The starting design is a 78-residue minibinder that meets its target with its first helix, its fourth helix and two loops. The target is a cell wall hydrolase SleB domain-containing protein from Candidatus Thorarchaeota archaeon SMTZ-45. All structures and outcomes described here are computed predictions, and none comes from an experiment.

Target sequence: MNGEGQVYTADAINPLDVDSTLMAKMIFAEDAGGGPQAWIAVGNAALNRLKSGRYGKSLSQVIKGMSSAIQTKSPQWQKADNLEFNDFEQRVFNKIKDVTDGLVSGKIPDTIKGATHFENLNRFPLPYWAKDMDAVARVGRHTYFREKPRLDTKKGE

Starting binder: MIKKIIKKLKEFLEEFNFDPEEEDIKELFEELENSDDESKEEFIKSLVKLLRKYGILDDDWDDEDIEAMLKYVEKQVD

Here is the predicted structure of the unmutated complex.
């Protein structure tokens, strides 16, 4: 390939790396101190949203729609968006990126039983949307919620 | 100086969403206030040990990670 508007090699522009990086930036903005298990859980919520088809058709759409830190351009988001980190922040981002690489490549399994929503119930009241959902996991400071199964009627059965 | 470091550490922990249990953070700061560490360097080393003791920074964060964090917090005091 001569490189004129062509799809580049994985090293040049890798869609999985673009998705992984955006997810890592979101997790840095939302939960930088959570640790690997908490980061995995937040990332799985995004992947579960994508799989459901209800929150966007691309991981980028899903992530931008789920993160208040992105929507409000929080200070942590601004650091991550610009990749402007001090030494500790860079170490944290690198650790998060290792996790999100594993998530988008499919190497890390879902640890939250298909949950799509989460909230820190230690700091915030139960959200109104949670009454229609099942709490299915607690990881780090977040409780993770999955939509209740919908009853599908059979065709005239 | 030490009080300023404590204040900046609290801000940093909140910004990063470490969100330690309130009882653990209270016990940590009580021990810090009772500490005989007068030099900034000795205080930082004691703080690393206390952050681990109370599980605020667990084994996912090695000592070099924590020292990098505390040096950054220290620089923000000046």
């Amino acid at each position: 390939m001569n490189g004129e508007g062509q799809v580049y090699t994985a090293d040049a522009i890798n869609p999985l790396d673009v998705d992984s990086t955006l997810m890592a930036k979101m997790i840095f903005a939302e939960d930088a101190g959570g640790g690997p298990q908490a980061w995995i859980a937040v990332g799985n919520a995004a992947l579960n949203r994508l799989k459901s088809g209800r929150y966007g058709k691309s991981l980028s759409q899903v992530i931008k729609g789920m993160s208040s830190a992105i929507q409000t351009k929080s200070p942590q988001w601004q650091k991550a968006d610009n990749l402007e980190f001090n030494d500790f922040e860079q170490r944290v981002f690198n650790k998060i990126k290792d996790v999100t690489d594993g998530l988008v490549s499919g190497k890390i399994p879902d640890t939250i039983k298909g949950a799509t929503h989460f909230e820190n119930l230690n700091r915030f009241p139960l959200p109104y949307w949670a009454k229609d959902m099942d709490a299915v996991a607690r990881v780090g400071r977040h409780t993770y919620f999955r939509e209740k199964p919908r009853l599908d009627t059979k065709k005239g059965e | 100086m030490i009080k300023k470091i404590i204040k900046k550490l609290k801000e940093f922990l909140e910004e990063f969403n470490f969100d330690p249990e309130e009882e653990d953070i209270k016990e940590l700061f009580e021990e810090l206030e009772n500490s005989d560490d007068e030099s900034k360097e000795e205080f930082i080393k004691s703080l690393v040990k206390l952050l681990r003791k109370y599980g605020i920074l667990d084994d996912d964060w090695d000592d070099e990670d924590i020292e990098a964090m505390l040096k950054y917090v220290e620089k923000q005091v000046d």

The binder's Phe12, Phe16, Trp61, Ala68 and Met69 gather around the target's Phe88, and Phe16 also makes a backbone hydrogen bond to the target's Gly33. Nearby, the binder's Asp62, Glu64 and Asp65 form salt bridges with the target's Arg91. Each step makes a substitution in the reference, the best design so far, and is compared with it.

The first step, Glu64→Thr, is predicted to destabilize the complex. The glutamate on helix 4 pairs with the target's Arg91, which threonine only grazes. Threonine also branches at its beta carbon, right beside the backbone. Helices tend to accommodate that shape poorly, so it may matter more than the lost charge.

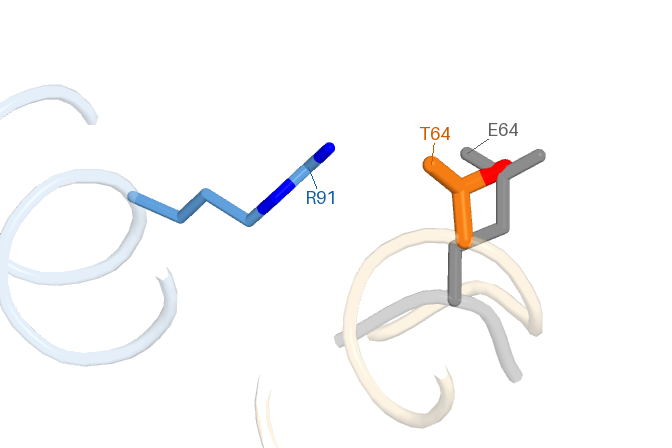
Glu64→Thr beside the target's Arg91, with the old side chain in gray, the new one in orange and target residues in blue. These views use one predicted model apiece and draw its polar contacts as dashes; the discussion ignores those that don't recur across predictions.

With Asp65→Gly, predicted affinity is far lower. The aspartate forms salt bridges with the target's Arg91 and Lys95, and without it the model cannot place the binder reliably. Glycine removes the charge and tends to loosen a helix, and either effect could contribute.

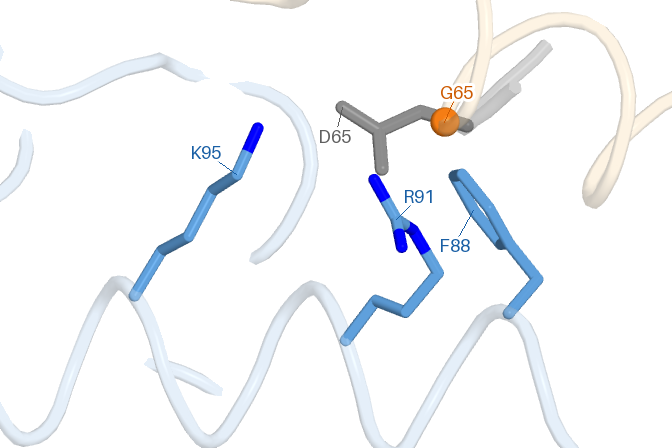
Asp65→Gly with the target's Phe88, Arg91 and Lys95.

Tyr72→Phe lowers predicted affinity. The tyrosine, on helix 4, rests against the target's Asn86, and the variant's binding position is uncertain. Only a hydroxyl has been removed. It may suit this polar neighbor, although no hydrogen bond from it is evident.

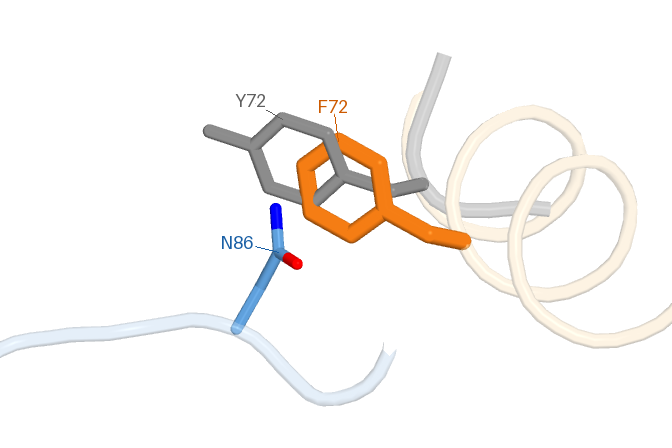
Tyr72→Phe next to the target's Asn86.

Glu64→Ile is predicted to destabilize the complex severely. Isoleucine cannot pair with the target's Arg91 as glutamate does, and no dependable docked structure emerges. It is beta-branched like threonine and also entirely nonpolar, plausibly an awkward combination beside a charged residue.

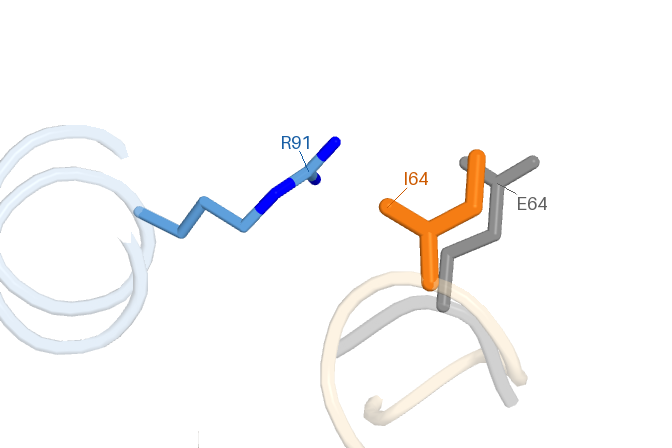
Glu64→Ile near the target's Arg91.

Predicted affinity is lower for Asp60→Leu. In this binder loop, aspartate touches the target's Pro36, while leucine extends the contact to Gly34, Gly35 and Trp39. Elsewhere, however, the binder's Asp62 loses its salt bridge to the target's Arg91. Wider local contact may come at the expense of the surrounding fit.

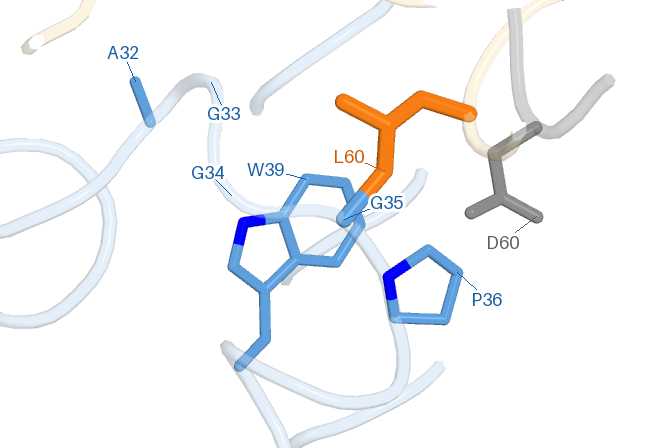
Asp60→Leu against the target's Gly34, Gly35, Pro36 and Trp39.

Glu14→Phe leaves predicted affinity essentially unchanged. The glutamate on helix 1 only brushes the target's Arg123, and the phenylalanine finds no lasting partner. Neighboring contacts shuffle, but this position seems to lie outside the working interface, where a large ring has little to offer.

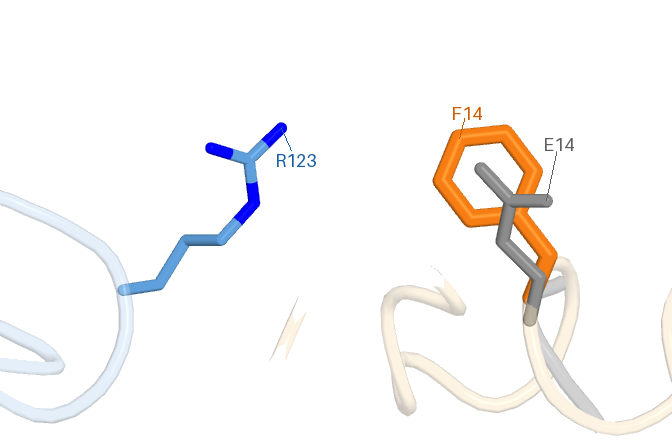
Glu14→Phe and the target's Arg123.

The next step, Asp60→Arg, is predicted to destabilize the complex. Aspartate sits against the target's Pro36, whereas the arginine variant has no convincing placement. A long, positively charged side chain may be a poor match for a patch made of proline, glycines and tryptophan.

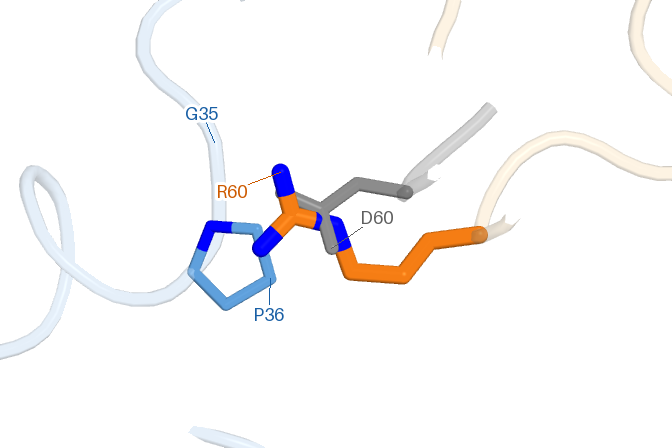
Asp60→Arg near the target's Gly35 and Pro36.

Asp19→Tyr gives a lower predicted affinity. From the loop after helix 1, the aspartate hydrogen-bonds to the target's Asn120 and lies against Arg123 and Arg141. Tyrosine keeps only the contact with Arg123. A small acid probably complements this positively charged corner better than a bulky neutral ring.

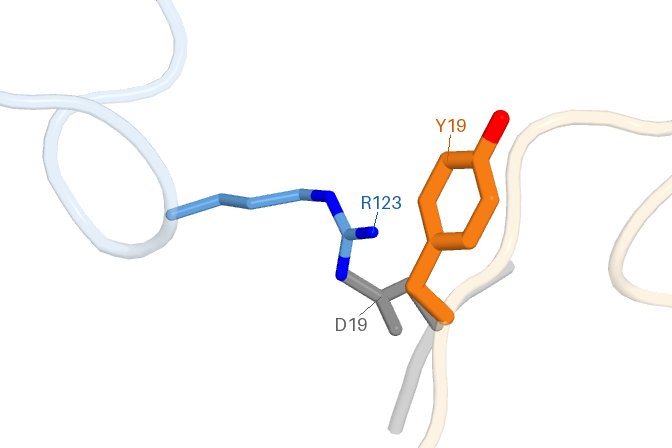
Asp19→Tyr beside the target's Arg123, with the old binder superimposed on the new pose.

Asp60→Phe is predicted to stabilize the complex, and it becomes the reference. The ring keeps the aspartate's contact with the target's Pro36 and adds Trp39 and Lys95. Flat aromatic faces pack well against proline, tryptophan and the hydrocarbon stem of lysine. Leucine also reaches Trp39 but not Lys95, which suggests that shape and reach matter beyond hydrophobicity alone.

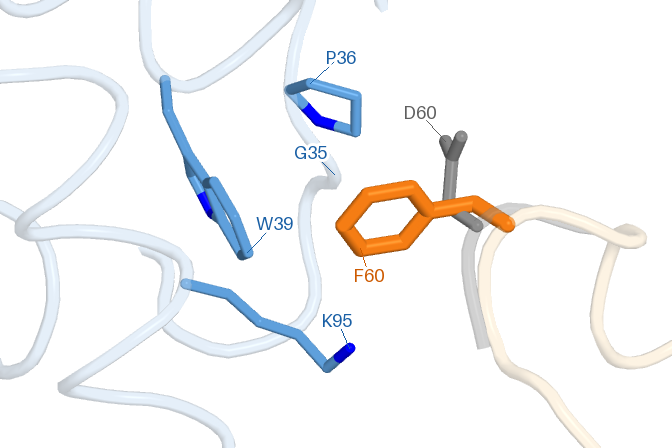
Asp60→Phe among the target's Pro36, Trp39 and Lys95.

With Phe60 in place, Phe16→Arg sends predicted affinity sharply lower. The phenylalanine at the end of helix 1 nestles among the target's Phe28, Ala32, Phe88 and Glu89. With arginine, the model fails to settle on a bound arrangement. Burying a charge in this largely nonpolar pocket is likely costly, even with a glutamate nearby.

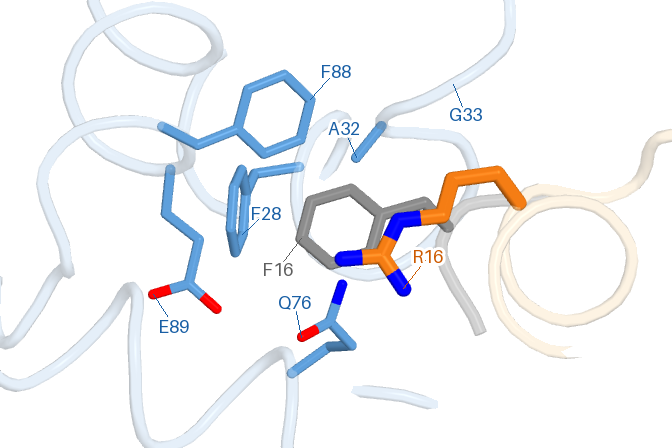
Phe16→Arg amid the target's Phe28, Ala32, Phe88 and Glu89.

Phe12→Tyr is predicted to stabilize the complex greatly and joins Phe60 in the reference. Phenylalanine at this helix 1 position simply leans on the target's Phe88. Tyrosine preserves that contact, packs against Glu89 too, and hydrogen-bonds to Asn86 and Glu89. The likely reason for the gain is that the ring already lies where an added hydroxyl can reach polar partners.

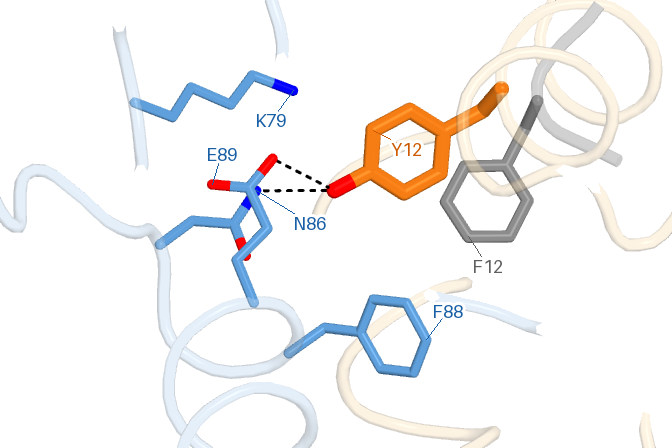
Phe12→Tyr with the target's Asn86, Phe88 and Glu89.

After Glu64→Lys, predicted affinity is about the same, and the reference keeps glutamate. The salt bridge to the target's Arg91 disappears, and lysine makes only glancing contact. That bridge therefore looks dispensable. Lysine and glutamate are both long, polar and comfortable in helices, which may be what threonine and isoleucine lack.

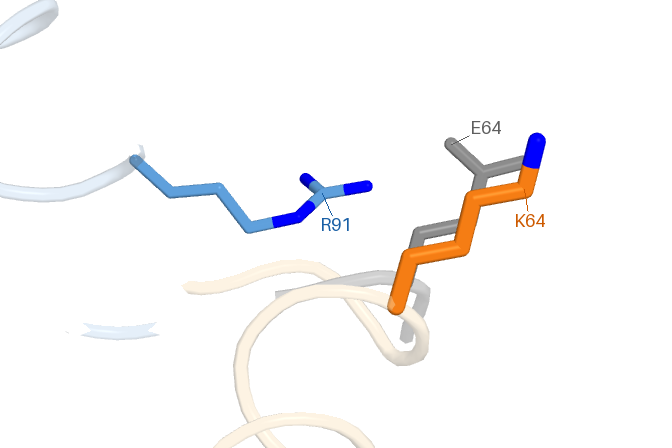
Glu64→Lys beside the target's Arg91.

Phe16→Glu is predicted to destabilize the complex badly. The backbone hydrogen bond to the target's Gly33 survives, and the glutamate gains a hydrogen bond to Gln76 and a salt bridge to Lys79. But the ring's packing is gone, and the new negative charge sits close to the target's Glu89. Polar bonds apparently cannot make up for vacating the pocket.

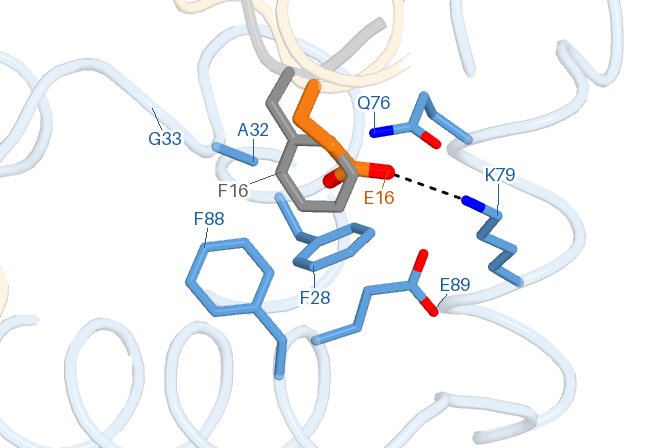
Phe16→Glu among the target's Phe28, Gln76, Lys79, Phe88 and Glu89.

Predicted affinity is also much lower with Met69→Lys. The methionine on helix 4 lies against the target's Phe88, and the lysine variant yields no trustworthy model of the complex. The side chains are similar in length and flexibility, so the probable problem is a charge within the nonpolar cluster.

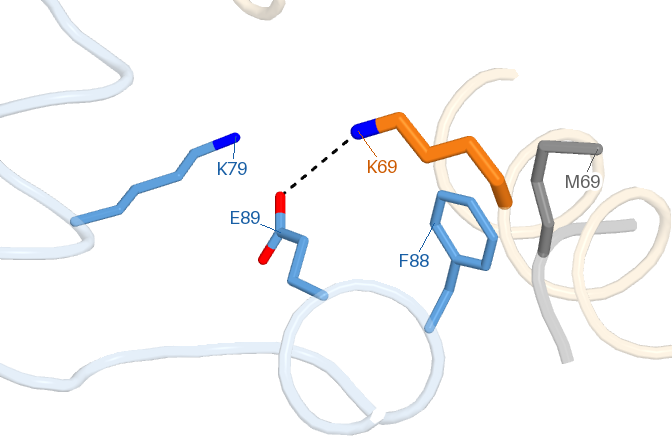
Met69→Lys near the target's Lys79, Phe88 and Glu89.

Tyr12→Thr lowers predicted affinity. Threonine makes no sustained contact with the target, giving up both the packing on Phe88 and the hydrogen bonds to Asn86 and Glu89. It has a hydroxyl, but seemingly on too short a stalk to reach them.

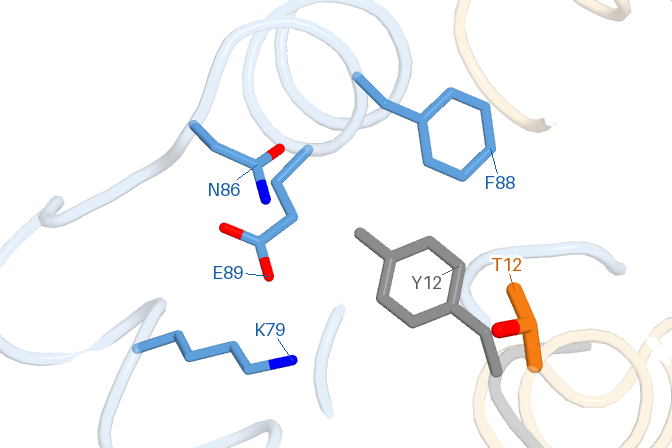
Tyr12→Thr with the target's Asn86, Phe88 and Glu89.

The substitution Phe60→Ile is predicted to destabilize the complex. Isoleucine touches the target's Gly35 and Pro36 but loses Trp39 and Lys95. As with leucine, a branched aliphatic side chain appears unable to cover this patch the way a ring does.

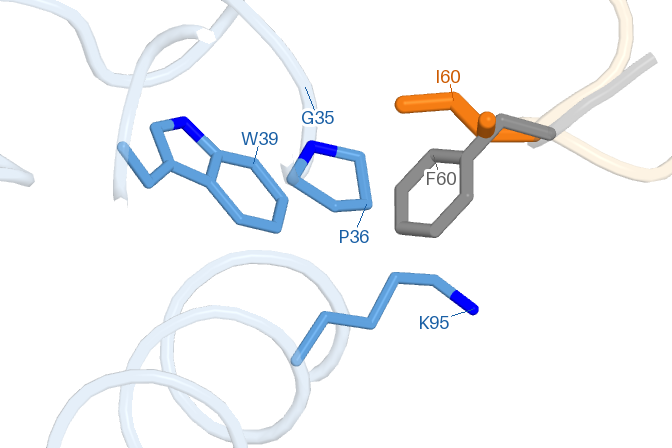
Phe60→Ile by the target's Gly35, Pro36, Trp39 and Lys95.

For Tyr12→Ser, predicted affinity is far lower. Like threonine, serine loses the tyrosine's contacts with the target's Asn86, Phe88 and Glu89. The binder's Glu15 also ends up near the like-charged Glu89. That repulsion and the larger gap left by serine could explain the size of the loss.

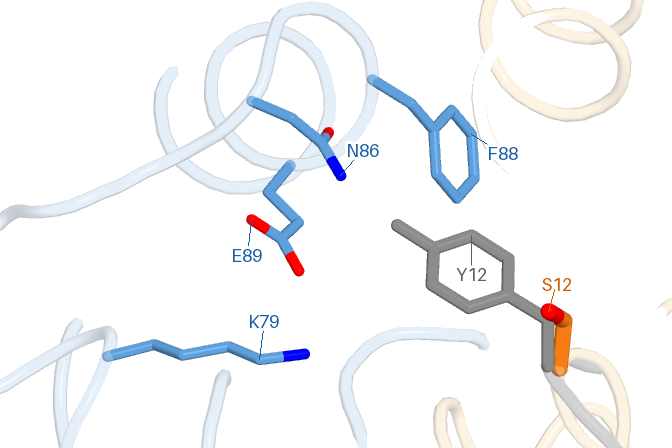
Tyr12→Ser with the target's Asn86, Phe88 and Glu89.

Phe16→Met is predicted to stabilize the complex and is carried into the reference. Methionine keeps the same target partners, Phe28, Ala32, Phe88 and Glu89, along with the backbone bond to Gly33. Next door, the binder's Glu15 regains packing against the target's Gln76, and the binder's Asn17 settles against the target's Asp31, shifting its hydrogen bond to that residue's backbone. A flexible nonpolar side chain may fill the pocket while letting its neighbors sit closer.

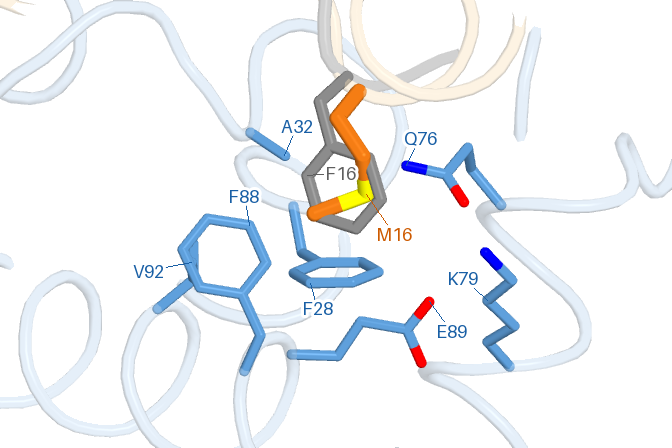
Phe16→Met among the target's Phe28, Ala32, Phe88 and Glu89.

With Tyr72→Thr, predicted affinity is lower. Threonine still touches the target's Asn86, but contacts weaken elsewhere: the binder's Glu15 slips off Gln76, Met16 leaves Ala32, and Asn17 loses its bond to the Asp31 backbone. Since phenylalanine also falls short, tyrosine's bulk and hydroxyl may both help seat the binder, though the local contacts do not show how.

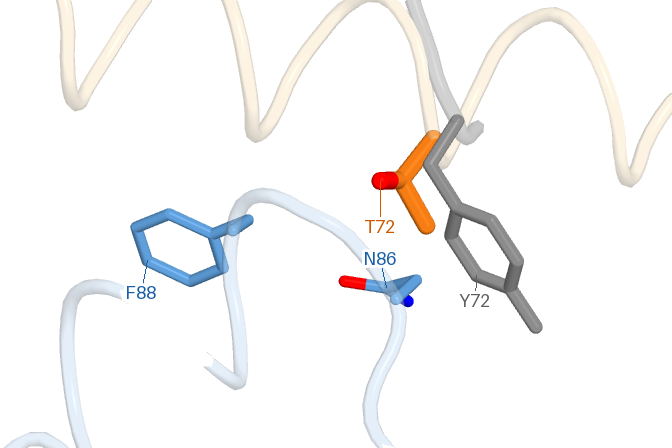
Tyr72→Thr beside the target's Asn86 and Phe88.

The best design overall carries Phe12→Tyr + Phe16→Met + Asp60→Phe. Its interface is modelled with confidence, and its predicted affinity is far higher than that of the starting design.

Final binder: MIKKIIKKLKEYLEEMNFDPEEEDIKELFEELENSDDESKEEFIKSLVKLLRKYGILDDFWDDEDIEAMLKYVEKQVD

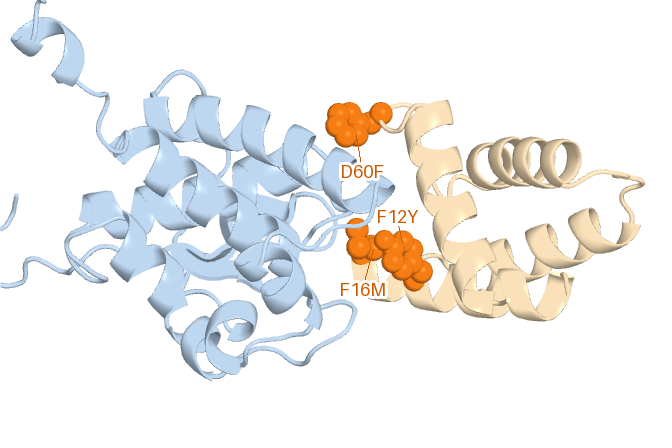
The whole final complex, with the target in pale blue, the binder in pale orange and the side chains that differ from the start as orange spheres.

Against this target, the predictions favor a nonpolar cluster around Phe88 with well-placed polar groups at its rim. Binder position 12 does best with tyrosine, whose ring covers the target's Phe88 while its hydroxyl reaches Asn86 and Glu89. Position 16 wants a sizable uncharged side chain, with methionine ahead of phenylalanine, and position 69 prefers methionine to lysine. At position 60, the favored choice is an aromatic ring spanning the target's Pro36, Trp39 and Lys95.

Around that core, the predictions favor keeping the binder's Asp65 opposite the target's Arg91 and Lys95, its Asp19 by Arg123 and Arg141, and its Tyr72 against Asn86. Position 64 accepts a long polar residue of either charge, and position 14 appears to matter little. They argue against charges at 16 and 69, short side chains at 12, arginine or branched aliphatics at 60, beta-branching at 64 and glycine at 65.